Engineer: Which surface of the target, a DUF86 domain-containing protein, does the minibinder cover?

The target is MTDEPFPTESLERILTAVETIEASIGTLARKQSVDLETYYADTDTQDIVERRFVKMTEAAIDIGEVLVKHERGAPPASNPKSMRALEQLGVLSGPTAEEMAQAARFRNVLAHTYGDIIDHDMVYDALQDLERYRRFILEVRDYLESIGALKEHGNDR

The starting binder is SSFKEALRELRELFRGAKENPDDKEFLKKQVSKIIQLLFKIDQNFDKKELKLFDKKIKDDREWLMKFLGDNDDDDGEMKDVLDDLFDEFER

This is the structural model for those sequences.
Amino acid sequence: MTDEPFPTESLERILTAVETIEASIGTLARKQSVDLETYYADTDTQDIVERRFVKMTEAAIDIGEVLVKHERGAPPASNPKSMRALEQLGVLSGPTAEEMAQAARFRNVLAHTYGDIIDHDMVYDALQDLERYRRFILEVRDYLESIGALKEHGNDR
Amino acid sequence: SSFKEALRELRELFRGAKENPDDKEFLKKQVSKIIQLLFKIDQNFDKKELKLFDKKIKDDREWLMKFLGDNDDDDGEMKDVLDDLFDEFER
Repeated sequence: MTDEPFPTESLERILTAVETIEASIGTLARKQSVDLETYYADTDTQDIVERRFVKMTEAAIDIGEVLVKHERGAPPASNPKSMRALEQLGVLSGPTAEEMAQAARFRNVLAHTYGDIIDHDMVYDALQDLERYRRFILEVRDYLESIGALKEHGNDR
Repeated sequence: SSFKEALRELRELFRGAKENPDDKEFLKKQVSKIIQLLFKIDQNFDKKELKLFDKKIKDDREWLMKFLGDNDDDDGEMKDVLDDLFDEFER
């Protein structure tokens, strides 16, 4: 833990990333009602869902990079390891850190899989449970409040 | 069992990659399939089972990581993705 105040630029990056995650949850939640058979036939929905998972998870990783760099003076070794580092720093609970490390691995799978061989069952299953991202946001906000970052910069929830 | 089935599928993907070392596009698809299957195995099996998978595919894993290291000018990201997935099997 450092003695220095939390930088305004870092806080703004985190809050912007939180907004991205919230918007992406909204978009994805609207797609949860599509049944599996329709999902298989609907390449536009597949593209939206895949892109939003990548975007949302990259925003979560960006938060991890900002916080790890602030606390340790260096970026994390990898994206999944950034989520586990947040547990070690007291930002995330163990269960949330594990779920978010899995989310970072999922993002890596999507980014490195050719579209014609992607496992759509795998993506559809991920679409049905967005609660890890909601918990992530909640725990990040709770952490920022606990270190006084939101009060110092006049920010509110 | 689903463990035996997943192991068989994983070994078939590795065999395909080893047998086609000069076909870059096929190899990229095989590695992509391996990555997806490793992710699904991580989600569907417990820590004891993951350690057993790691043990049974140790030679295949070593071959793949060496192959990507030796032949990869610009795909270091794929090696990193595989490193992170295999680390989960060791934990």

Analyst: A helical face and the adjoining loops. The binder's second helix runs along target F106, V109 and M122 and the loop from T113 to D119. Its fourth helix meets target H112 and the basic residues K81, R84 and R105. All structures and binding outcomes here are computed, not measured. Each variant is compared with the baseline, the best design so far.

Engineer: What do the binder substitutions E62D and D87E do?

Analyst: Predicted binding is unchanged. Position 62, in the third helix, stays off the target. At 87, the longer glutamate keeps the salt bridge to target K81, so either acid seems to reach. Neither substitution is kept.

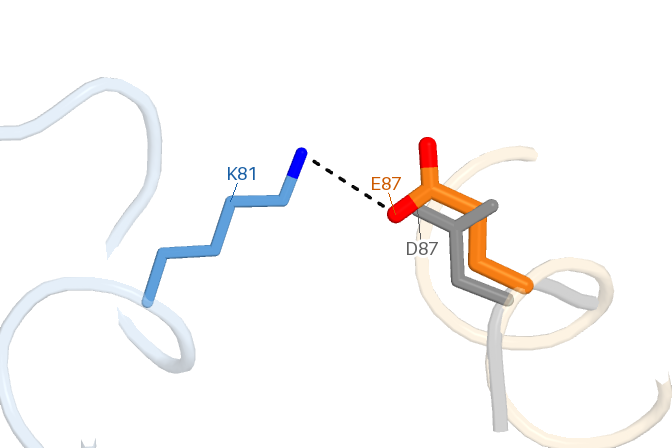
D87E beside target K81, with the old side chain gray, the new one orange and target residues blue. In every panel, a dashed line is a polar contact in that particular model; the text counts only contacts that most of the models share.

Engineer: And E62D with M78Q?

Analyst: The model finds this about as likely to bind. M78 only grazes target H112, whereas glutamine hydrogen-bonds to its backbone. That brings no evident net gain, and the baseline stays.

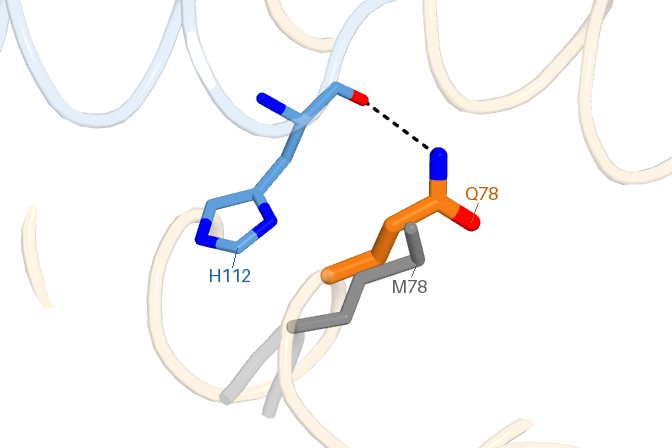
M78Q with target H112.

Engineer: What about V31T and V81I?

Analyst: Predicted binding holds level, so neither is adopted. Position 31 makes no lasting contact either way. Isoleucine at 81 rests against target N108 and H112 as valine does, suggesting room for an extra carbon but little reward.

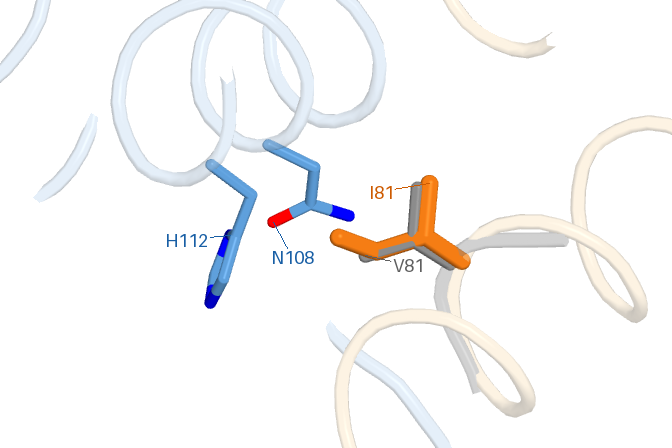
V81I with target N108 and H112.

Engineer: How does I35S with D87E fare?

Analyst: Predicted binding is greatly improved, and this becomes the baseline. E87 keeps the bridge to target K81. I35 lies against target V109, while the small serine only brushes V109 and T113. Binder Q36 and L85 now reach V109, and F39 leaves it. D87E made no evident difference alongside E62D, which points toward I35S, though it is not tested alone. Perhaps less bulk lets the neighbors settle against the target.

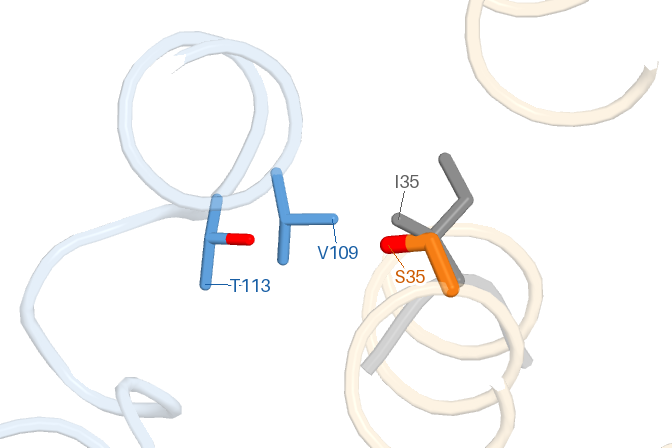
I35S with target V109 and T113.

Engineer: What happens with E77H, V81A, L85I and E88A, all in the fourth helix?

Analyst: Predicted binding is sharply reduced. A88 cannot form glutamate's salt bridges to target R84 and R105. H77 loses the hydrogen bond to target H112, and I85 loses target V109, while A81 still touches target N108. The lost bridges are a plausible cause, but the substitutions cannot be separated.

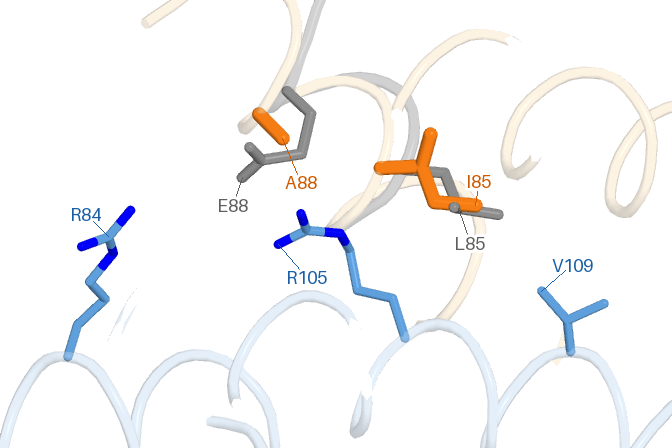
E88A and L85I with target R84, R105 and V109.

Engineer: And K40E with D84N?

Analyst: By the model, this is far less likely to bind. K40 forms a salt bridge with target D119, and glutamate puts a like charge there instead. N84 stays against target P80 but drops the hydrogen bond to target S78. Repulsion probably contributes, though both changes could matter.

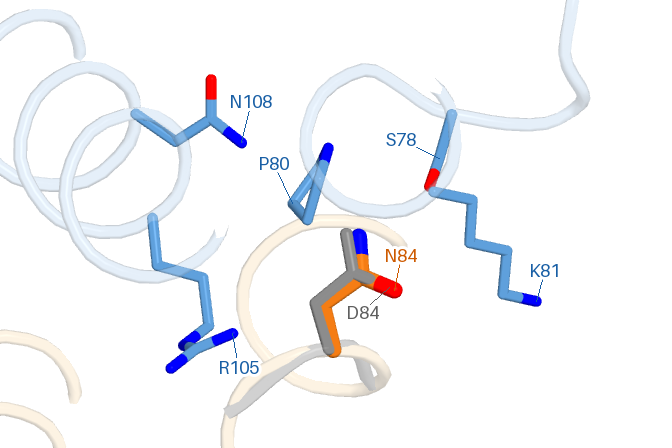
D84N with target S78, P80, K81, R105 and N108.

Engineer: What does K40Y with R91N give?

Analyst: A large reduction in predicted binding. Tyrosine gives up lysine's contacts with target D119 and M122. At the binder's tail, N91 loses the bridge that R91 makes to target E98 in the baseline. Both replacements are neutral, so the missing charge pairs may explain the drop.

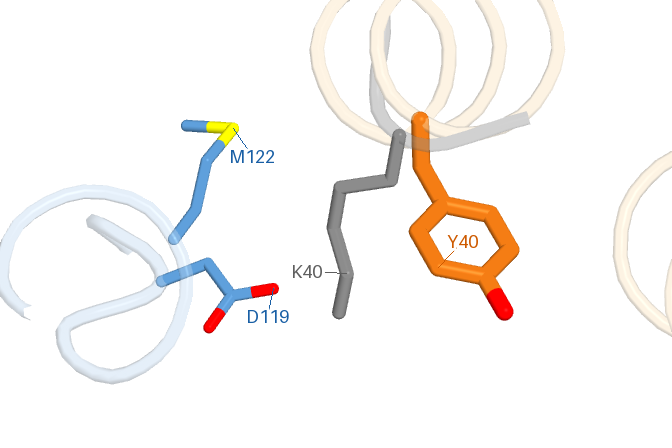
K40Y with target D119 and M122.

Engineer: How about F39M and E88Q?

Analyst: Predicted binding is much reduced. F39 sits among target Q102, R105, F106 and M122. The flexible methionine gains V109 but loses Q102. Q88 still lies against target R105, yet without a charge it bridges neither that arginine nor R84. Binder D42 also loses its bridge to R105, although D84 gains one. Similar shape may be insufficient here.

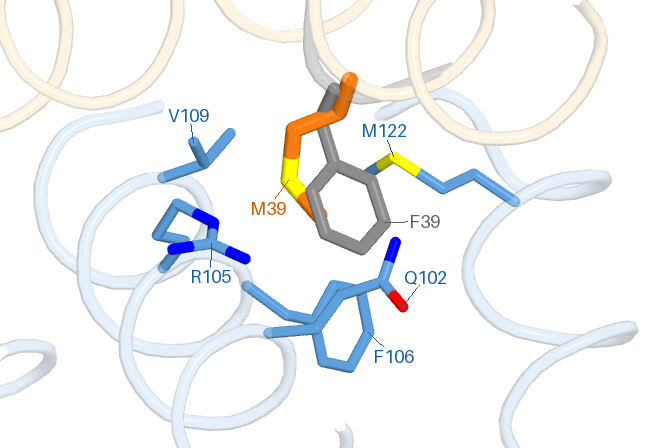
F39M with target Q102, R105, F106, V109 and M122.

Engineer: What comes of K33R, S35K, D42H and E88W?

Analyst: The variant is far less likely to bind, by the model, which cannot place it reliably. Its new contacts are therefore unknown. It removes both D42 and E88, acids that pair with target R105, and puts a long cation near target V109. Any of these could be costly.

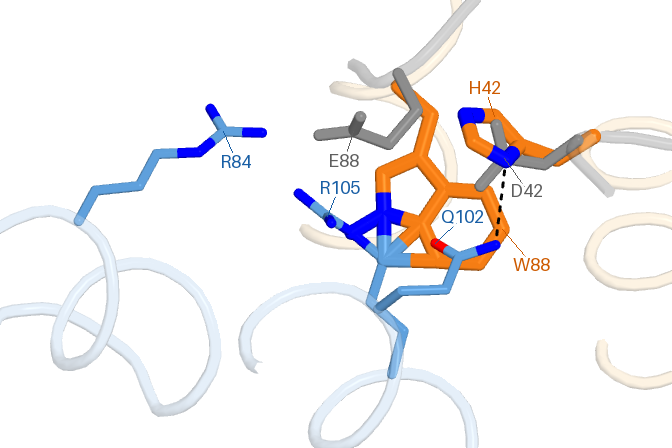
E88W and D42H with target R84, Q102 and R105.

Engineer: And K29R, S32D, K33R and Q36L, along the second helix?

Analyst: Predicted binding falls steeply. Q36 hydrogen-bonds to the backbone of target I117 and D119. Leucine keeps some nonpolar contact, but its side chain cannot make such bonds. D32 loses serine's bond to the backbone of target H112. Both arginines still touch target I117, though R29 leaves target Y114. Losing the polar grip on this stretch is a reasonable suspect.

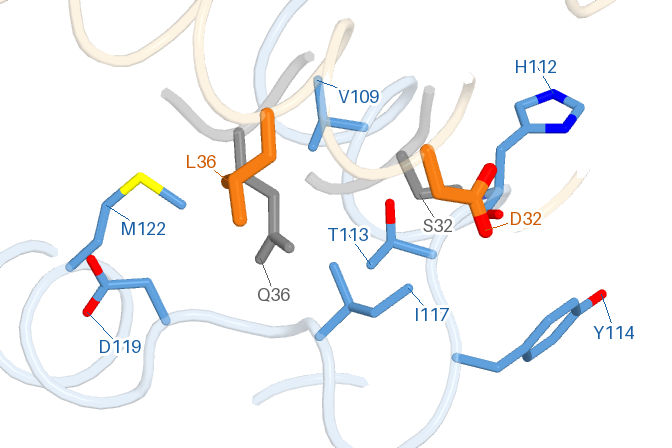
Q36L and S32D with target V109, H112, T113, Y114, I117, D119 and M122.

Engineer: What about D22N and D42E?

Analyst: Predicted binding is improved, and both join the baseline. Position 22 sits in a loop off the target, and E42 keeps the bridge to target R105 with a longer reach. Elsewhere, binder E25 and S32 gain contacts with target Y114, while K29 loses its bridge to target D116. The contacts do not show which substitution helps.

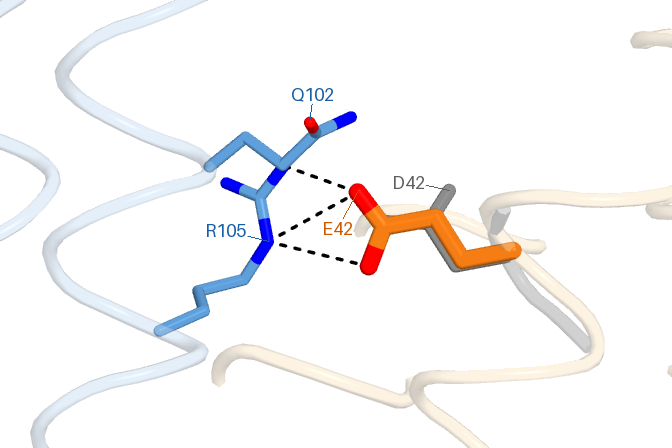
D42E with target Q102 and R105.

Engineer: What do E25S, Q36P, V81R and E88R do?

Analyst: They leave the binder far less likely to bind in the model, with no trustworthy arrangement to inspect. In the baseline, E25 hydrogen-bonds to target Y114 and Q36 holds the target's loop. Proline removes that amide and may kink the helix. R81 crowds a site that held valine, and R88 brings positive charge toward target R84 and R105. Each is a possible liability.

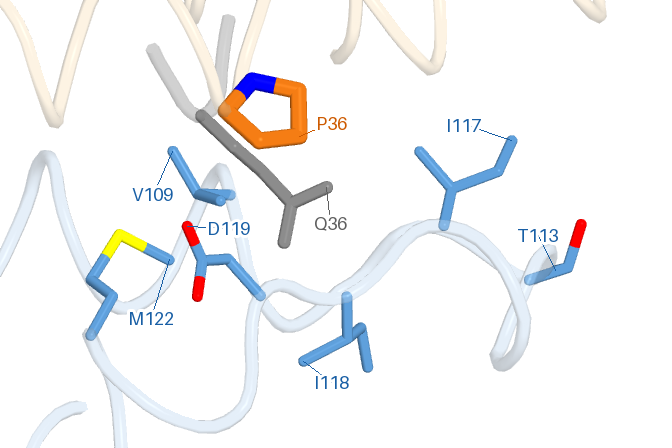
Q36P with target V109, T113, I117, I118, D119 and M122.

Engineer: How do Q43M, L50Q, D75F and E77K fare?

Analyst: Predicted binding is improved, and all are carried forward. M43 stays against target Q102 without glutamine's hydrogen bond, and binder E42 now bonds to Q102 instead. K77 still touches target H112, also without the former hydrogen bond. Positions 50 and 75 remain off the target. Those original bonds appear dispensable, but the contacts leave the gain unexplained.

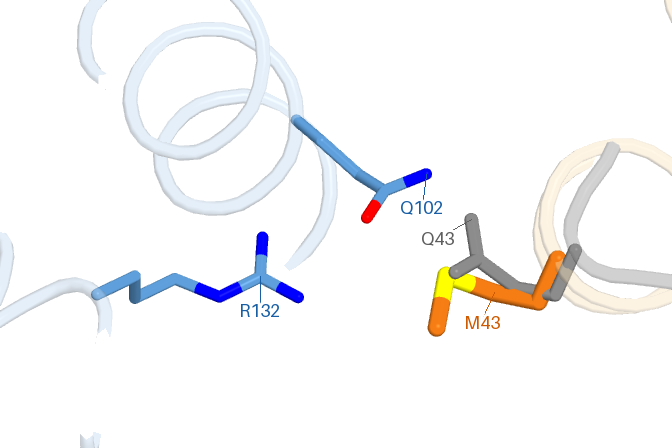
Q43M with target Q102 and R132.

Engineer: And F39L with R91K?

Analyst: Predicted binding is reduced, so the baseline stands. Leucine keeps target F106 and M122 and gains V109, but loses Q102 and R105. Binder E42 and M43 also lose Q102. K91 is still positive, yet does not keep the bridge to target E98. The aromatic ring and arginine may each offer reach that their replacements lack.

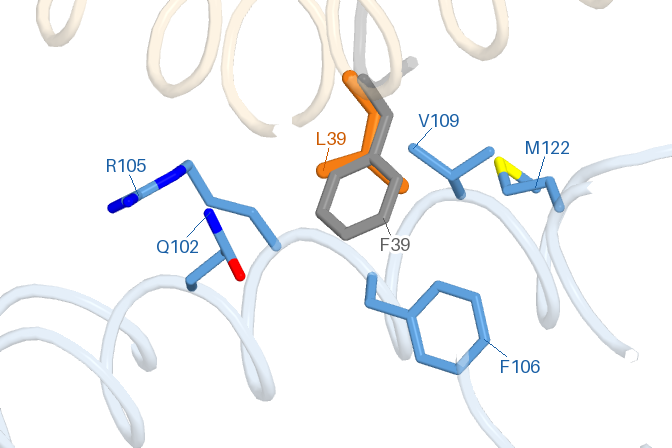
F39L with target Q102, R105, F106, V109 and M122.

Engineer: What about K40N, M43N, M78S and L85Y?

Analyst: The model makes this much less likely to bind. N40 loses the bridge to target D119, while N43 and S78 only skim target Q102 and H112. The bulkier Y85 keeps leucine's partners, target R105 and V109. The shortened side chains may loosen the fit, though none is isolated.

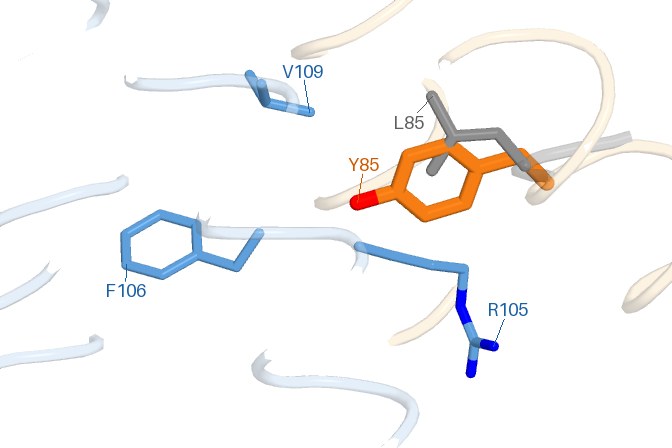
L85Y with target R105, F106 and V109.

Engineer: Which design is best overall?

Analyst: The one carrying D22N, I35S, D42E, Q43M, L50Q, D75F, E77K and D87E. Its modelled interface is confident, and predicted binding is greatly improved over the start.

Its sequence is SSFKEALRELRELFRGAKENPNDKEFLKKQVSKISQLLFKIEMNFDKKEQKLFDKKIKDDREWLMKFLGDNDDDFGKMKDVLDDLFEEFER

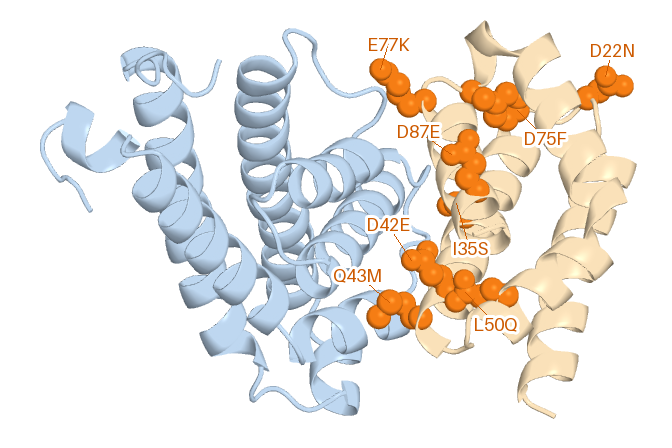
The whole final complex, with the target pale blue, the binder pale orange and side chains that differ from the start as orange spheres.

Engineer: So what does this target want from a binder?

Analyst: The predictions favor acids at binder 42, 87 and 88 facing the target's basic patch, lysine at 40 for target D119, and arginine at 91 for target E98. They favor phenylalanine at 39, a small residue at 35, and moderate nonpolar side chains at 81 and 85 around target V109. Serine at 32 and glutamine at 36 suit the backbone of the target's loop, with E25 against target Y114.

Avoid removing the charge at 40 or 88, or replacing Q36 or F39, since every variant that does so has reduced predicted binding. Substitutions always come in groups here, so these preferences remain inferences.